Editing a nanobody against a NIPSNAP family protein

The starting design is a 119-residue nanobody (VHH) that has no reliable modelled position on its target, a NIPSNAP family containing protein from Pseudomonadota. All structures and binding effects here are computed estimates, untested by experiment.

Target sequence: MILEERRYTLVPGGISQYIAQYGALGRESQERHLGKMVGCFQSEVGELNQLIFLWRYESMADRETRRAALMADARFAEFRKSVRALLVQQKNCILNAVVFPEATP

Starting design: QVQLVESGGGMVQPGGSLRLSCAASGFTVTDYYMSWVRRAPGKGPEWVSVISPGRGVTLYADSVKGRFTISRDNAKNTLYLQMNSLKPEDTALYYCARDDDDEVDDDYWGQGTQVTVSS

Modelled complex:
Amino acid sequence: MILEERRYTLVPGGISQYIAQYGALGRESQERHLGKMVGCFQSEVGELNQLIFLWRYESMADRETRRAALMADARFAEFRKSVRALLVQQKNCILNAVVFPEATP
Amino acid sequence: QVQLVESGGGMVQPGGSLRLSCAASGFTVTDYYMSWVRRAPGKGPEWVSVISPGRGVTLYADSVKGRFTISRDNAKNTLYLQMNSLKPEDTALYYCARDDDDEVDDDYWGQGTQVTVSS
């Protein structure tokens, strides 16, 4: 199991527009291909204008297959065009789950 | 400068084969999602196939699965679409497209190459 953090920097005032377009055009198609979103968060304090999406995959191979299908989806492509001007920067991070060892006497 | 130039289209009878090429410049084809998209007369764009960056996972529309094969030649920086068992419904203008996992980047399209399947 791996987790992908996709962090977007938006133009000032862009987060509300992005969220509206995502709900209208992007969310259904993205979740259809990637599965249920783990969560979506926006910055409250610290670096401003940040929107963070969290996605879970079984493996890097699973991610590769699912993302290829998403990038082929015409409805998702429409969403991407509708919000491209709002995006300044994107940073991605792939994380492995930590399994804590059981304590022994 | 990013450029995509499609070639290899033409007229062919049903059941025939064609191989489309997309010569890419200004970027490395293995670094991007590369797609074939077609537009039939009077219709909107229809996605045909995609190959992912790196090792290259390939996917196909149900309408072409088993008949079409996407591939690339990294040395020539060229994307291909091998089209076999062509049908009249495959008649369209075929475009090569580049896209990126980074949502900030624009997509890029070639000018297209015409494929006509008729008896």

Numbering is sequential along each chain, not by an antibody scheme. Each round edits the reference, meaning the best binder so far, and is compared with it.

Round 1. Problem: Does p.Glu103Arg hurt binding? Solution: Yes, predicted binding weakens, and the start remains the reference. The edit reverses a charge in the binder's acidic CDR3 loop, but neither design is placed well enough for contacts to explain the loss.

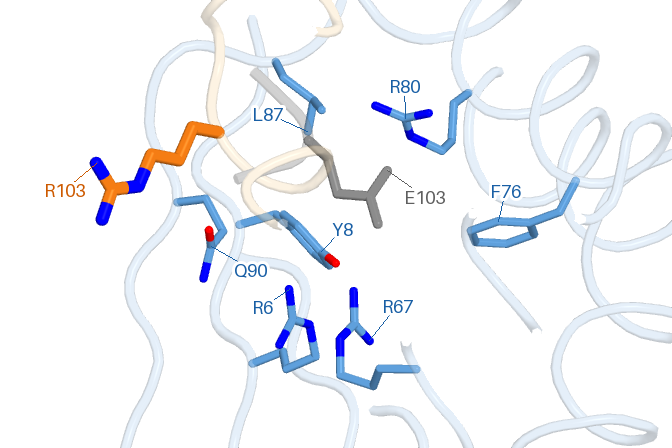
Binder edit p.Glu103Arg, old side chain gray and new orange, with target residues including Arg6, Tyr8 and Arg80 in blue. Dashes in these pictures mark polar contacts in a single prediction; the text goes by what most predictions agree on, which may be fewer bonds.

Round 2. Problem: What does p.Glu103Pro/p.Val104Leu do to affinity? Solution: It reduces predicted affinity, so both edits are dropped. Proline removes a charge and constrains CDR3, while leucine adds bulk. With placement still uncertain, the cause is unclear.

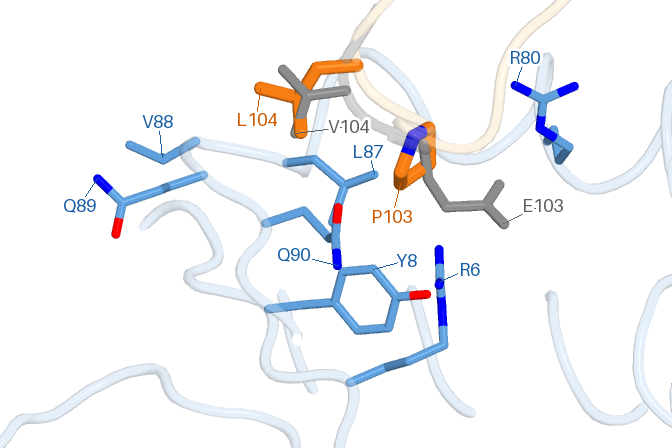
Edits p.Glu103Pro/p.Val104Leu with target Arg6, Leu87 and Gln90.

Round 3. Problem: Is p.Glu103Pro alone a gain-of-affinity edit? Solution: No, computed affinity falls, and the reference stands. Proline is unfavorable even without the neighboring leucine. Losing the acid or the backbone NH might matter, though there are no dependable contacts to check.

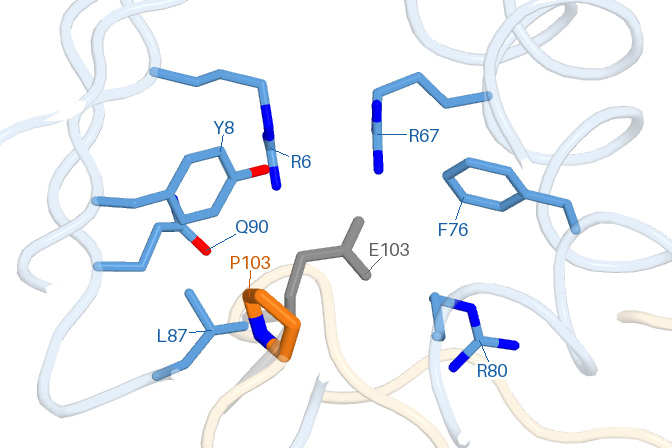
Edit p.Glu103Pro with target Arg6, Tyr8 and Arg80.

Round 4. Problem: Does p.Gly56Ala weaken or strengthen binding? Solution: It weakens modelled binding, so the binder keeps Gly56. Alanine adds a methyl group and restricts the CDR2 backbone, but neither design has a clear pose to explain the result.

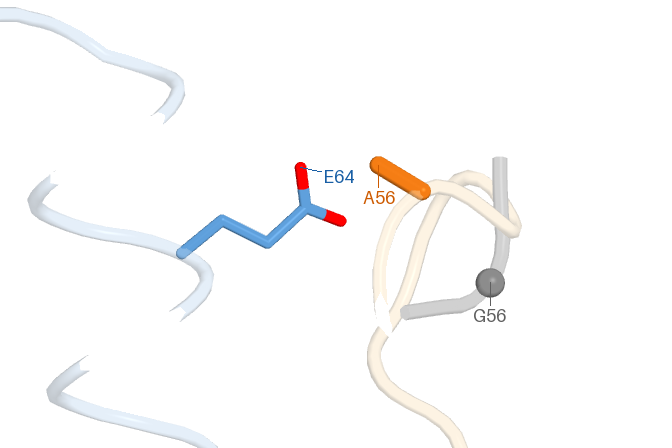
Edit p.Gly56Ala with target Glu64.

Round 5. Problem: Does p.Val104Arg/p.Asp105Val hurt binding? Solution: No, predicted binding improves greatly, and this becomes the reference. A defined pose emerges: binder Arg104 lies against target Leu87, Val88 and Gln89 and hydrogen-bonds to the Val88 backbone, while binder Val105 only grazes target Arg80 and Arg84. The new CDR3 contacts or a less crowded run of negative charges could help, but neither edit is tested alone.

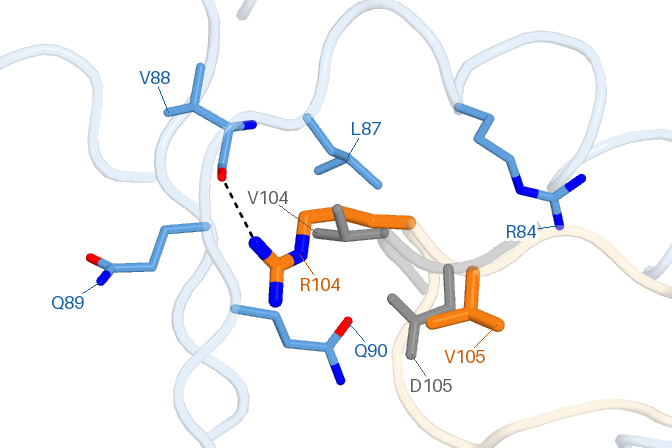
Edits p.Val104Arg/p.Asp105Val with target Arg84, Leu87, Val88 and Gln89.

Round 6. Problem: What does p.Glu103Leu do to affinity? Solution: It lowers expected affinity and is set aside. Binder Glu103 forms salt bridges with target Arg6 and Arg80. Leucine loses both, although it keeps the backbone hydrogen bonds to target Arg84 and Gln90 and adds packing against target Tyr18 and Leu87. Extra nonpolar contact apparently cannot replace an acid in this basic site.

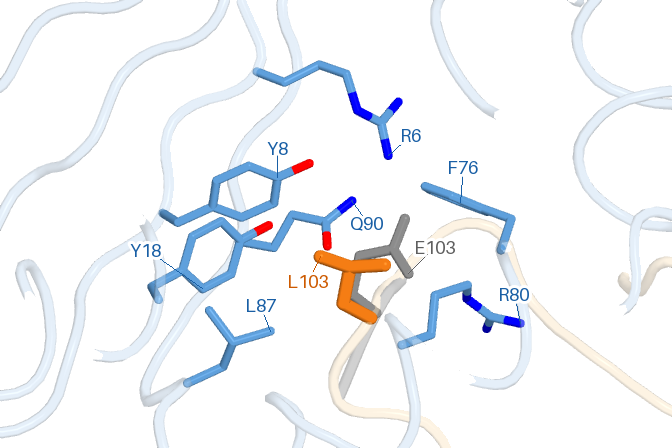
Edit p.Glu103Leu with target Arg6, Tyr18, Arg80 and Leu87.

Round 7. Problem: Is p.Ser52Gln a gain-of-affinity edit? Solution: No, predicted affinity drops sharply, and serine stays. In CDR2, binder Ser52 hydrogen-bonds to Glu64 on a target helix; with glutamine, the binder has no trustworthy placement. The longer side chain may not fit where a short hydroxyl does.

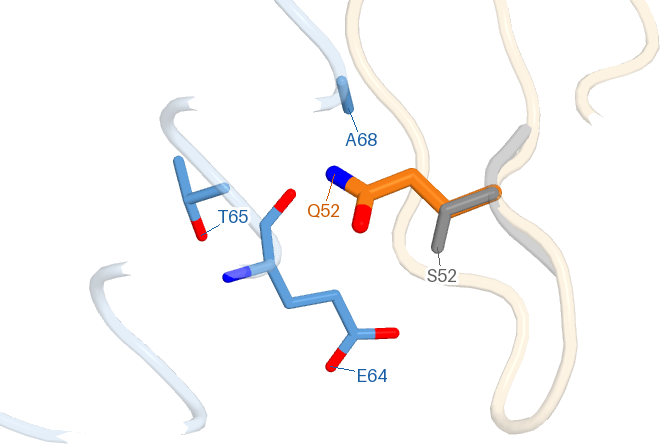
Edit p.Ser52Gln, overlaid on the reference pose, with target Glu64, Thr65 and Ala68.

Round 8. Problem: Does p.Val57Asn/p.Asp106Glu weaken or strengthen binding? Solution: It greatly weakens computed binding and is discarded. In the reference, binder Val57 rests on target Glu64 and Thr65, and binder Asp106 forms a salt bridge with target Arg84. Making the first polar and lengthening the second leaves the pose uncertain, and either could be responsible.

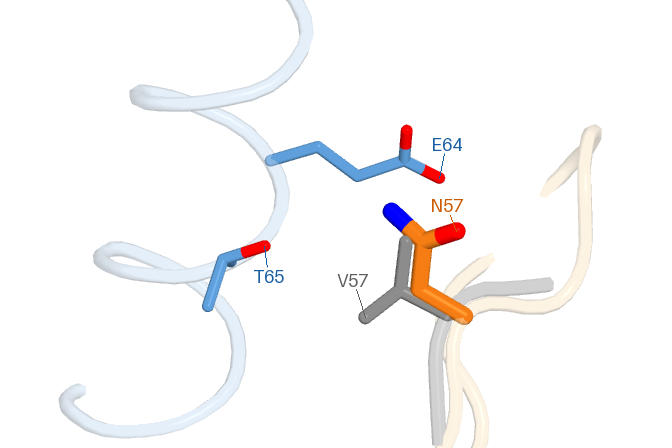
Edit p.Val57Asn, overlaid on the reference pose, with target Glu64 and Thr65.

Round 9. Problem: Does p.Val57Arg/p.Arg104Leu hurt binding? Solution: Yes, predicted binding suffers badly, so the reference holds. A long cation replaces the compact valine beside target Glu64, and leucine cannot reproduce arginine's side-chain hydrogen bonding at target Val88. No clear pose survives, and the two effects cannot be separated.

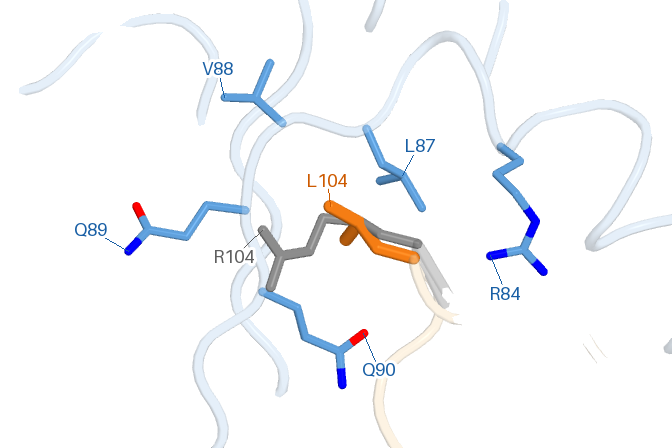
Edit p.Arg104Leu with target Leu87, Val88 and Gln89.

Round 10. Problem: Please excuse the basic question, but what does p.Asp102Thr do to affinity? Solution: It sharply reduces modelled affinity and is dropped. Binder Asp102 simply leans on target Gln90, yet threonine leaves the complex ill-defined. That contact hardly explains such a loss; perhaps aspartate helps shape CDR3.

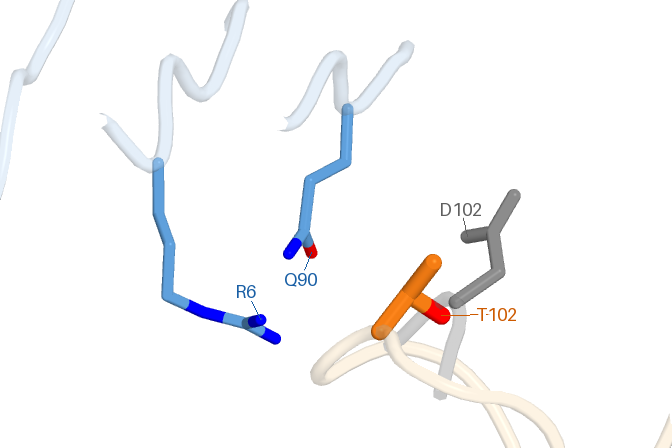
Edit p.Asp102Thr with target Arg6 and Gln90.

Round 11. Problem: Does p.Asp99Glu/p.Asp101Glu bring a gain in affinity? Solution: No, predicted affinity declines, and both aspartates stay. Binder Glu99 preserves the contacts with target Met71 and Arg80. Binder Glu101 gains a salt bridge to target Arg63 but loses the hydrogen bond to target Asn92. Elsewhere, binder Asp107 gains bridges to target Arg80 and Arg84, while binder Asp100 loses its backbone hydrogen bond to that Arg80. The longer acids may fit less well despite the added charge pairs.

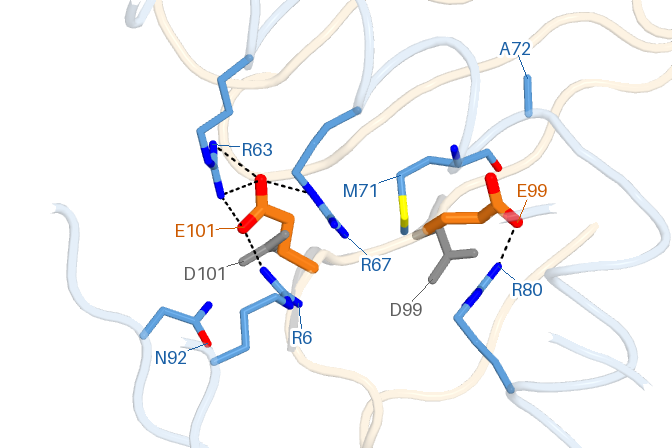
Edits p.Asp99Glu/p.Asp101Glu with target Arg63, Met71, Arg80 and Asn92.

Round 12. Problem: Does p.Asp101Trp weaken or strengthen binding? Solution: It severely weakens expected binding and is not kept. Although close to the like-charged target Glu4, binder Asp101 forms salt bridges with target Arg6 and Arg67, a hydrogen bond to target Asn92, and backbone hydrogen bonds to target Arg6 and Gln90. Tryptophan yields no dependable pose, probably because a bulky neutral ring cannot serve this polar network.

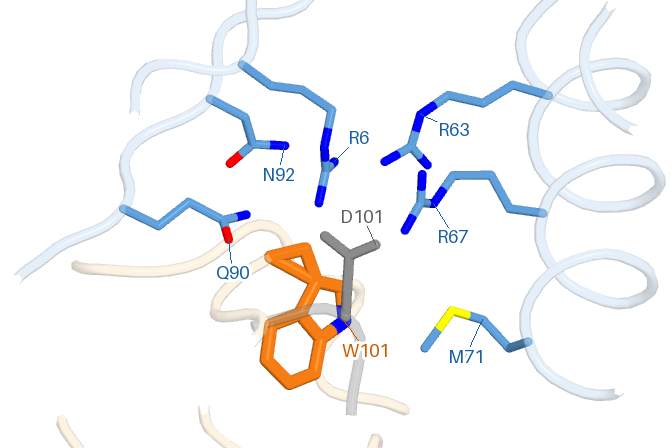
Edit p.Asp101Trp with target Arg6, Arg67, Gln90 and Asn92.

Round 13. Problem: Does p.Gly56Phe/p.Arg104Leu hurt binding? Solution: Yes, computed binding is far weaker, and the reference is unchanged. Binder Gly56, which just brushes target Glu64, gains a large ring, while the arginine bonded to target Val88 is removed. Placement becomes uncertain. Leucine at binder position 104 again accompanies a loss, but has not been tried alone.

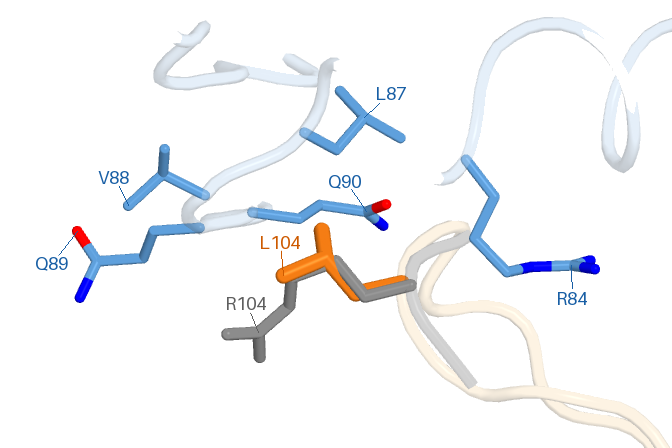
Edit p.Arg104Leu with target Arg84, Leu87, Val88 and Gln89.

Round 14. Problem: What does p.Asp100Ile/p.Asp101Ser do to affinity? Solution: Predicted affinity falls steeply, so neither edit is retained. The reference's Asp100 backbone hydrogen-bonds to target Arg80, and its Asp101 pairs with target Arg6 and Arg67; the variant cannot be placed reliably. Losing those salt bridges is a plausible cause, though isoleucine may contribute.

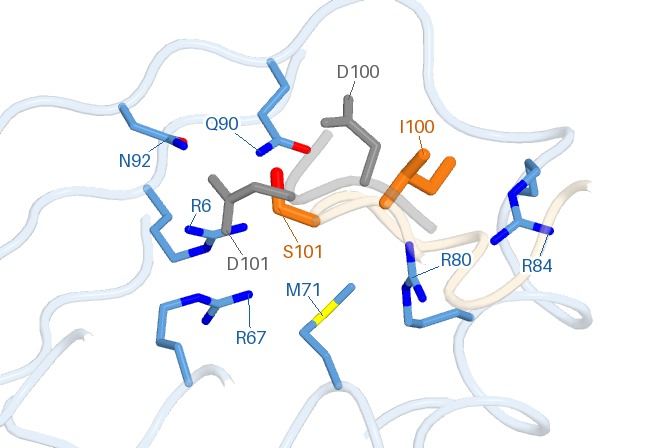
Edits p.Asp100Ile/p.Asp101Ser, overlaid on the reference pose, with target Arg6, Arg67 and Arg80.

Round 15. Problem: Does p.Tyr33Trp/p.Asp106Tyr bring a gain in affinity? Solution: No, modelled affinity is much lower, and the pair is discarded. Binder Tyr33, in CDR1, sits against target Ala68 and Met71, while binder Asp106 pairs with target Arg84. The variant lacks a settled pose, which could reflect crowding by either new ring or the missing charge.

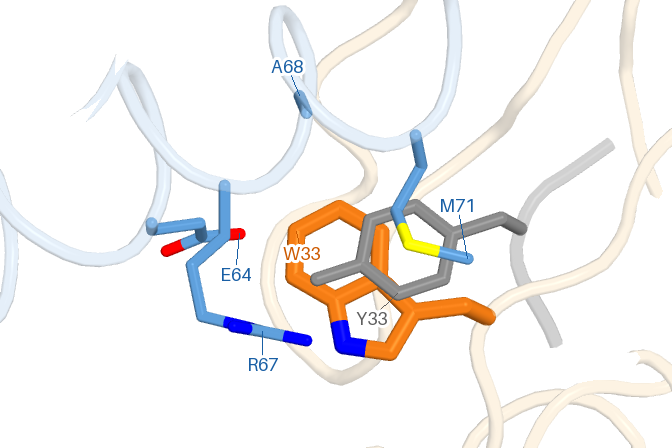
Edit p.Tyr33Trp with target Ala68 and Met71.

Round 16. Problem: Does p.Asp100Phe/p.Asp102Thr weaken or strengthen binding? Solution: It greatly weakens predicted binding, so the reference stays. Two binder acids that touched target Arg80 and Gln90 are replaced, and the pose becomes unreliable. Threonine alone brought a large loss in round 10, so phenylalanine's share is unknown.

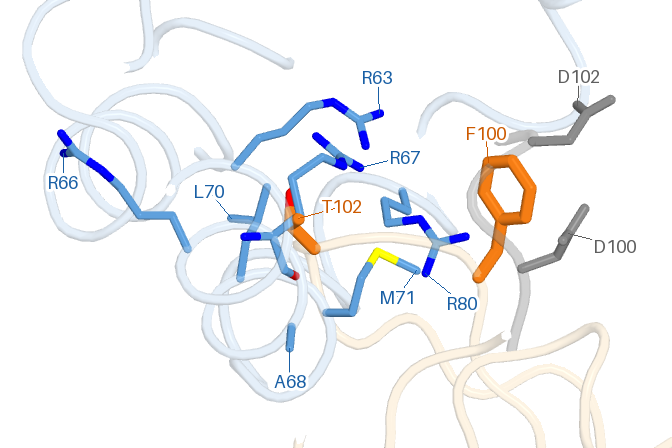
Edits p.Asp100Phe/p.Asp102Thr, overlaid on the reference pose, with target Arg67, Met71 and Arg80.

Round 17. Problem: Does p.Asp99Gln hurt binding? Solution: No, it improves computed binding and gives the new reference. Binder Gln99 gives up aspartate's salt bridge to target Arg80, but stays against target Met71 and adds a hydrogen bond to its backbone. Target Arg80 also loses its bridge to binder Glu103 and its hydrogen bond to binder Asp100, pairing instead with binder Asp107. Binder Glu103 gains hydrogen bonds to target Tyr8 and Tyr18. An amide can donate a hydrogen bond where a carboxylate cannot, which may favor this rearrangement.

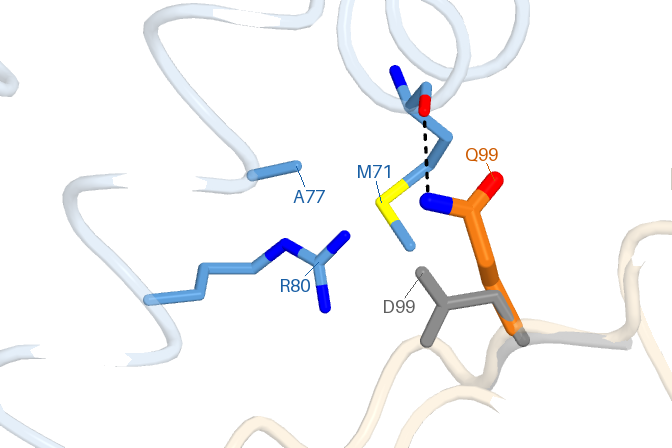
Edit p.Asp99Gln with target Met71, Ala77 and Arg80.

Round 18. Problem: What does p.Tyr33Arg do to affinity? Solution: It cuts predicted affinity severely, and tyrosine stays. Binder Tyr33 lies along target Arg67, Ala68 and Met71, whereas arginine gives no credible placement. It probably sacrifices ring packing while bringing positive charge toward an already basic helix.

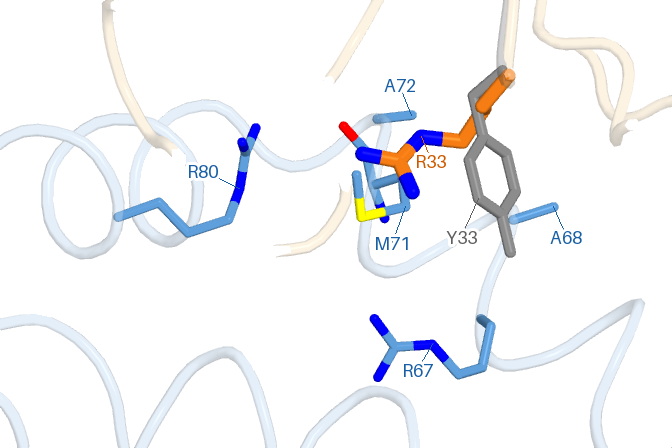
Edit p.Tyr33Arg, overlaid on the reference pose, with target Arg67, Ala68 and Met71.

Round 19. Problem: Does p.Arg104Val/p.Asp106Gly bring a gain in affinity? Solution: Yes, predicted affinity improves, and both edits are carried forward. Binder Val104 loses arginine's hydrogen bond but nestles against target Leu87, Val88 and Gln89. Binder Gly106 only skims target Arg84, giving up the salt bridge. Binder Trp47 gains contact with target Ala77, and binder Glu103 loses its hydrogen bonds to both target tyrosines. Glycine might let the loop settle better, but the contacts do not clearly explain the gain, and neither edit is isolated.

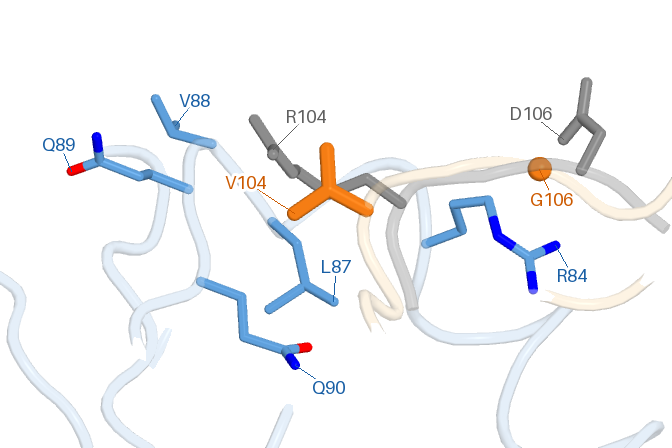
Edits p.Arg104Val/p.Asp106Gly with target Arg84, Leu87, Val88 and Gln89.

The round 19 design is the best overall, with a confidently modelled interface and far better predicted binding than the start. Its net change is p.Asp99Gln/p.Asp105Val/p.Asp106Gly, since position 104 is valine again.

Final design: QVQLVESGGGMVQPGGSLRLSCAASGFTVTDYYMSWVRRAPGKGPEWVSVISPGRGVTLYADSVKGRFTISRDNAKNTLYLQMNSLKPEDTALYYCARQDDDEVVGDYWGQGTQVTVSS

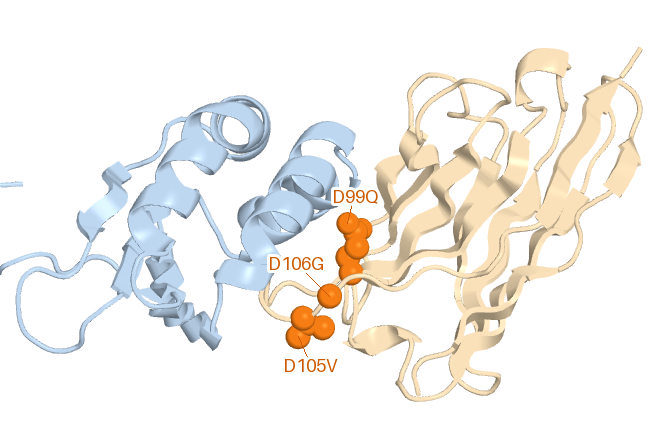
The whole final complex, target pale blue and binder pale orange, with side chains that differ from the start as orange spheres.

The predictions favor a binder with well-placed acids facing this target's arginines. In CDR3, Asp101 pairs with target Arg6, Arg63 and Arg67, binder Glu103 with target Arg6, and binder Asp107 with target Arg80 and Arg84. Aspartate is also preferred to threonine at binder position 102. The loop need not be acidic throughout: the favored binder has an amide at 99 for the target Met71 backbone, valine at 104 against target residues 87 to 89, and neutral residues at 105 and 106.

Along the target's helices, the predictions favor keeping binder Tyr33 for ring packing and Ser52 for a short hydrogen-bonding reach to target Glu64, with nonpolar support from binder Trp47, Val50, Val57 and Leu59. They argue against removing the binder's acid at 103, or introducing a bulky ring at 101, a longer side chain at 52 or a positive charge at 33. Added salt bridges alone do not ensure better predicted binding.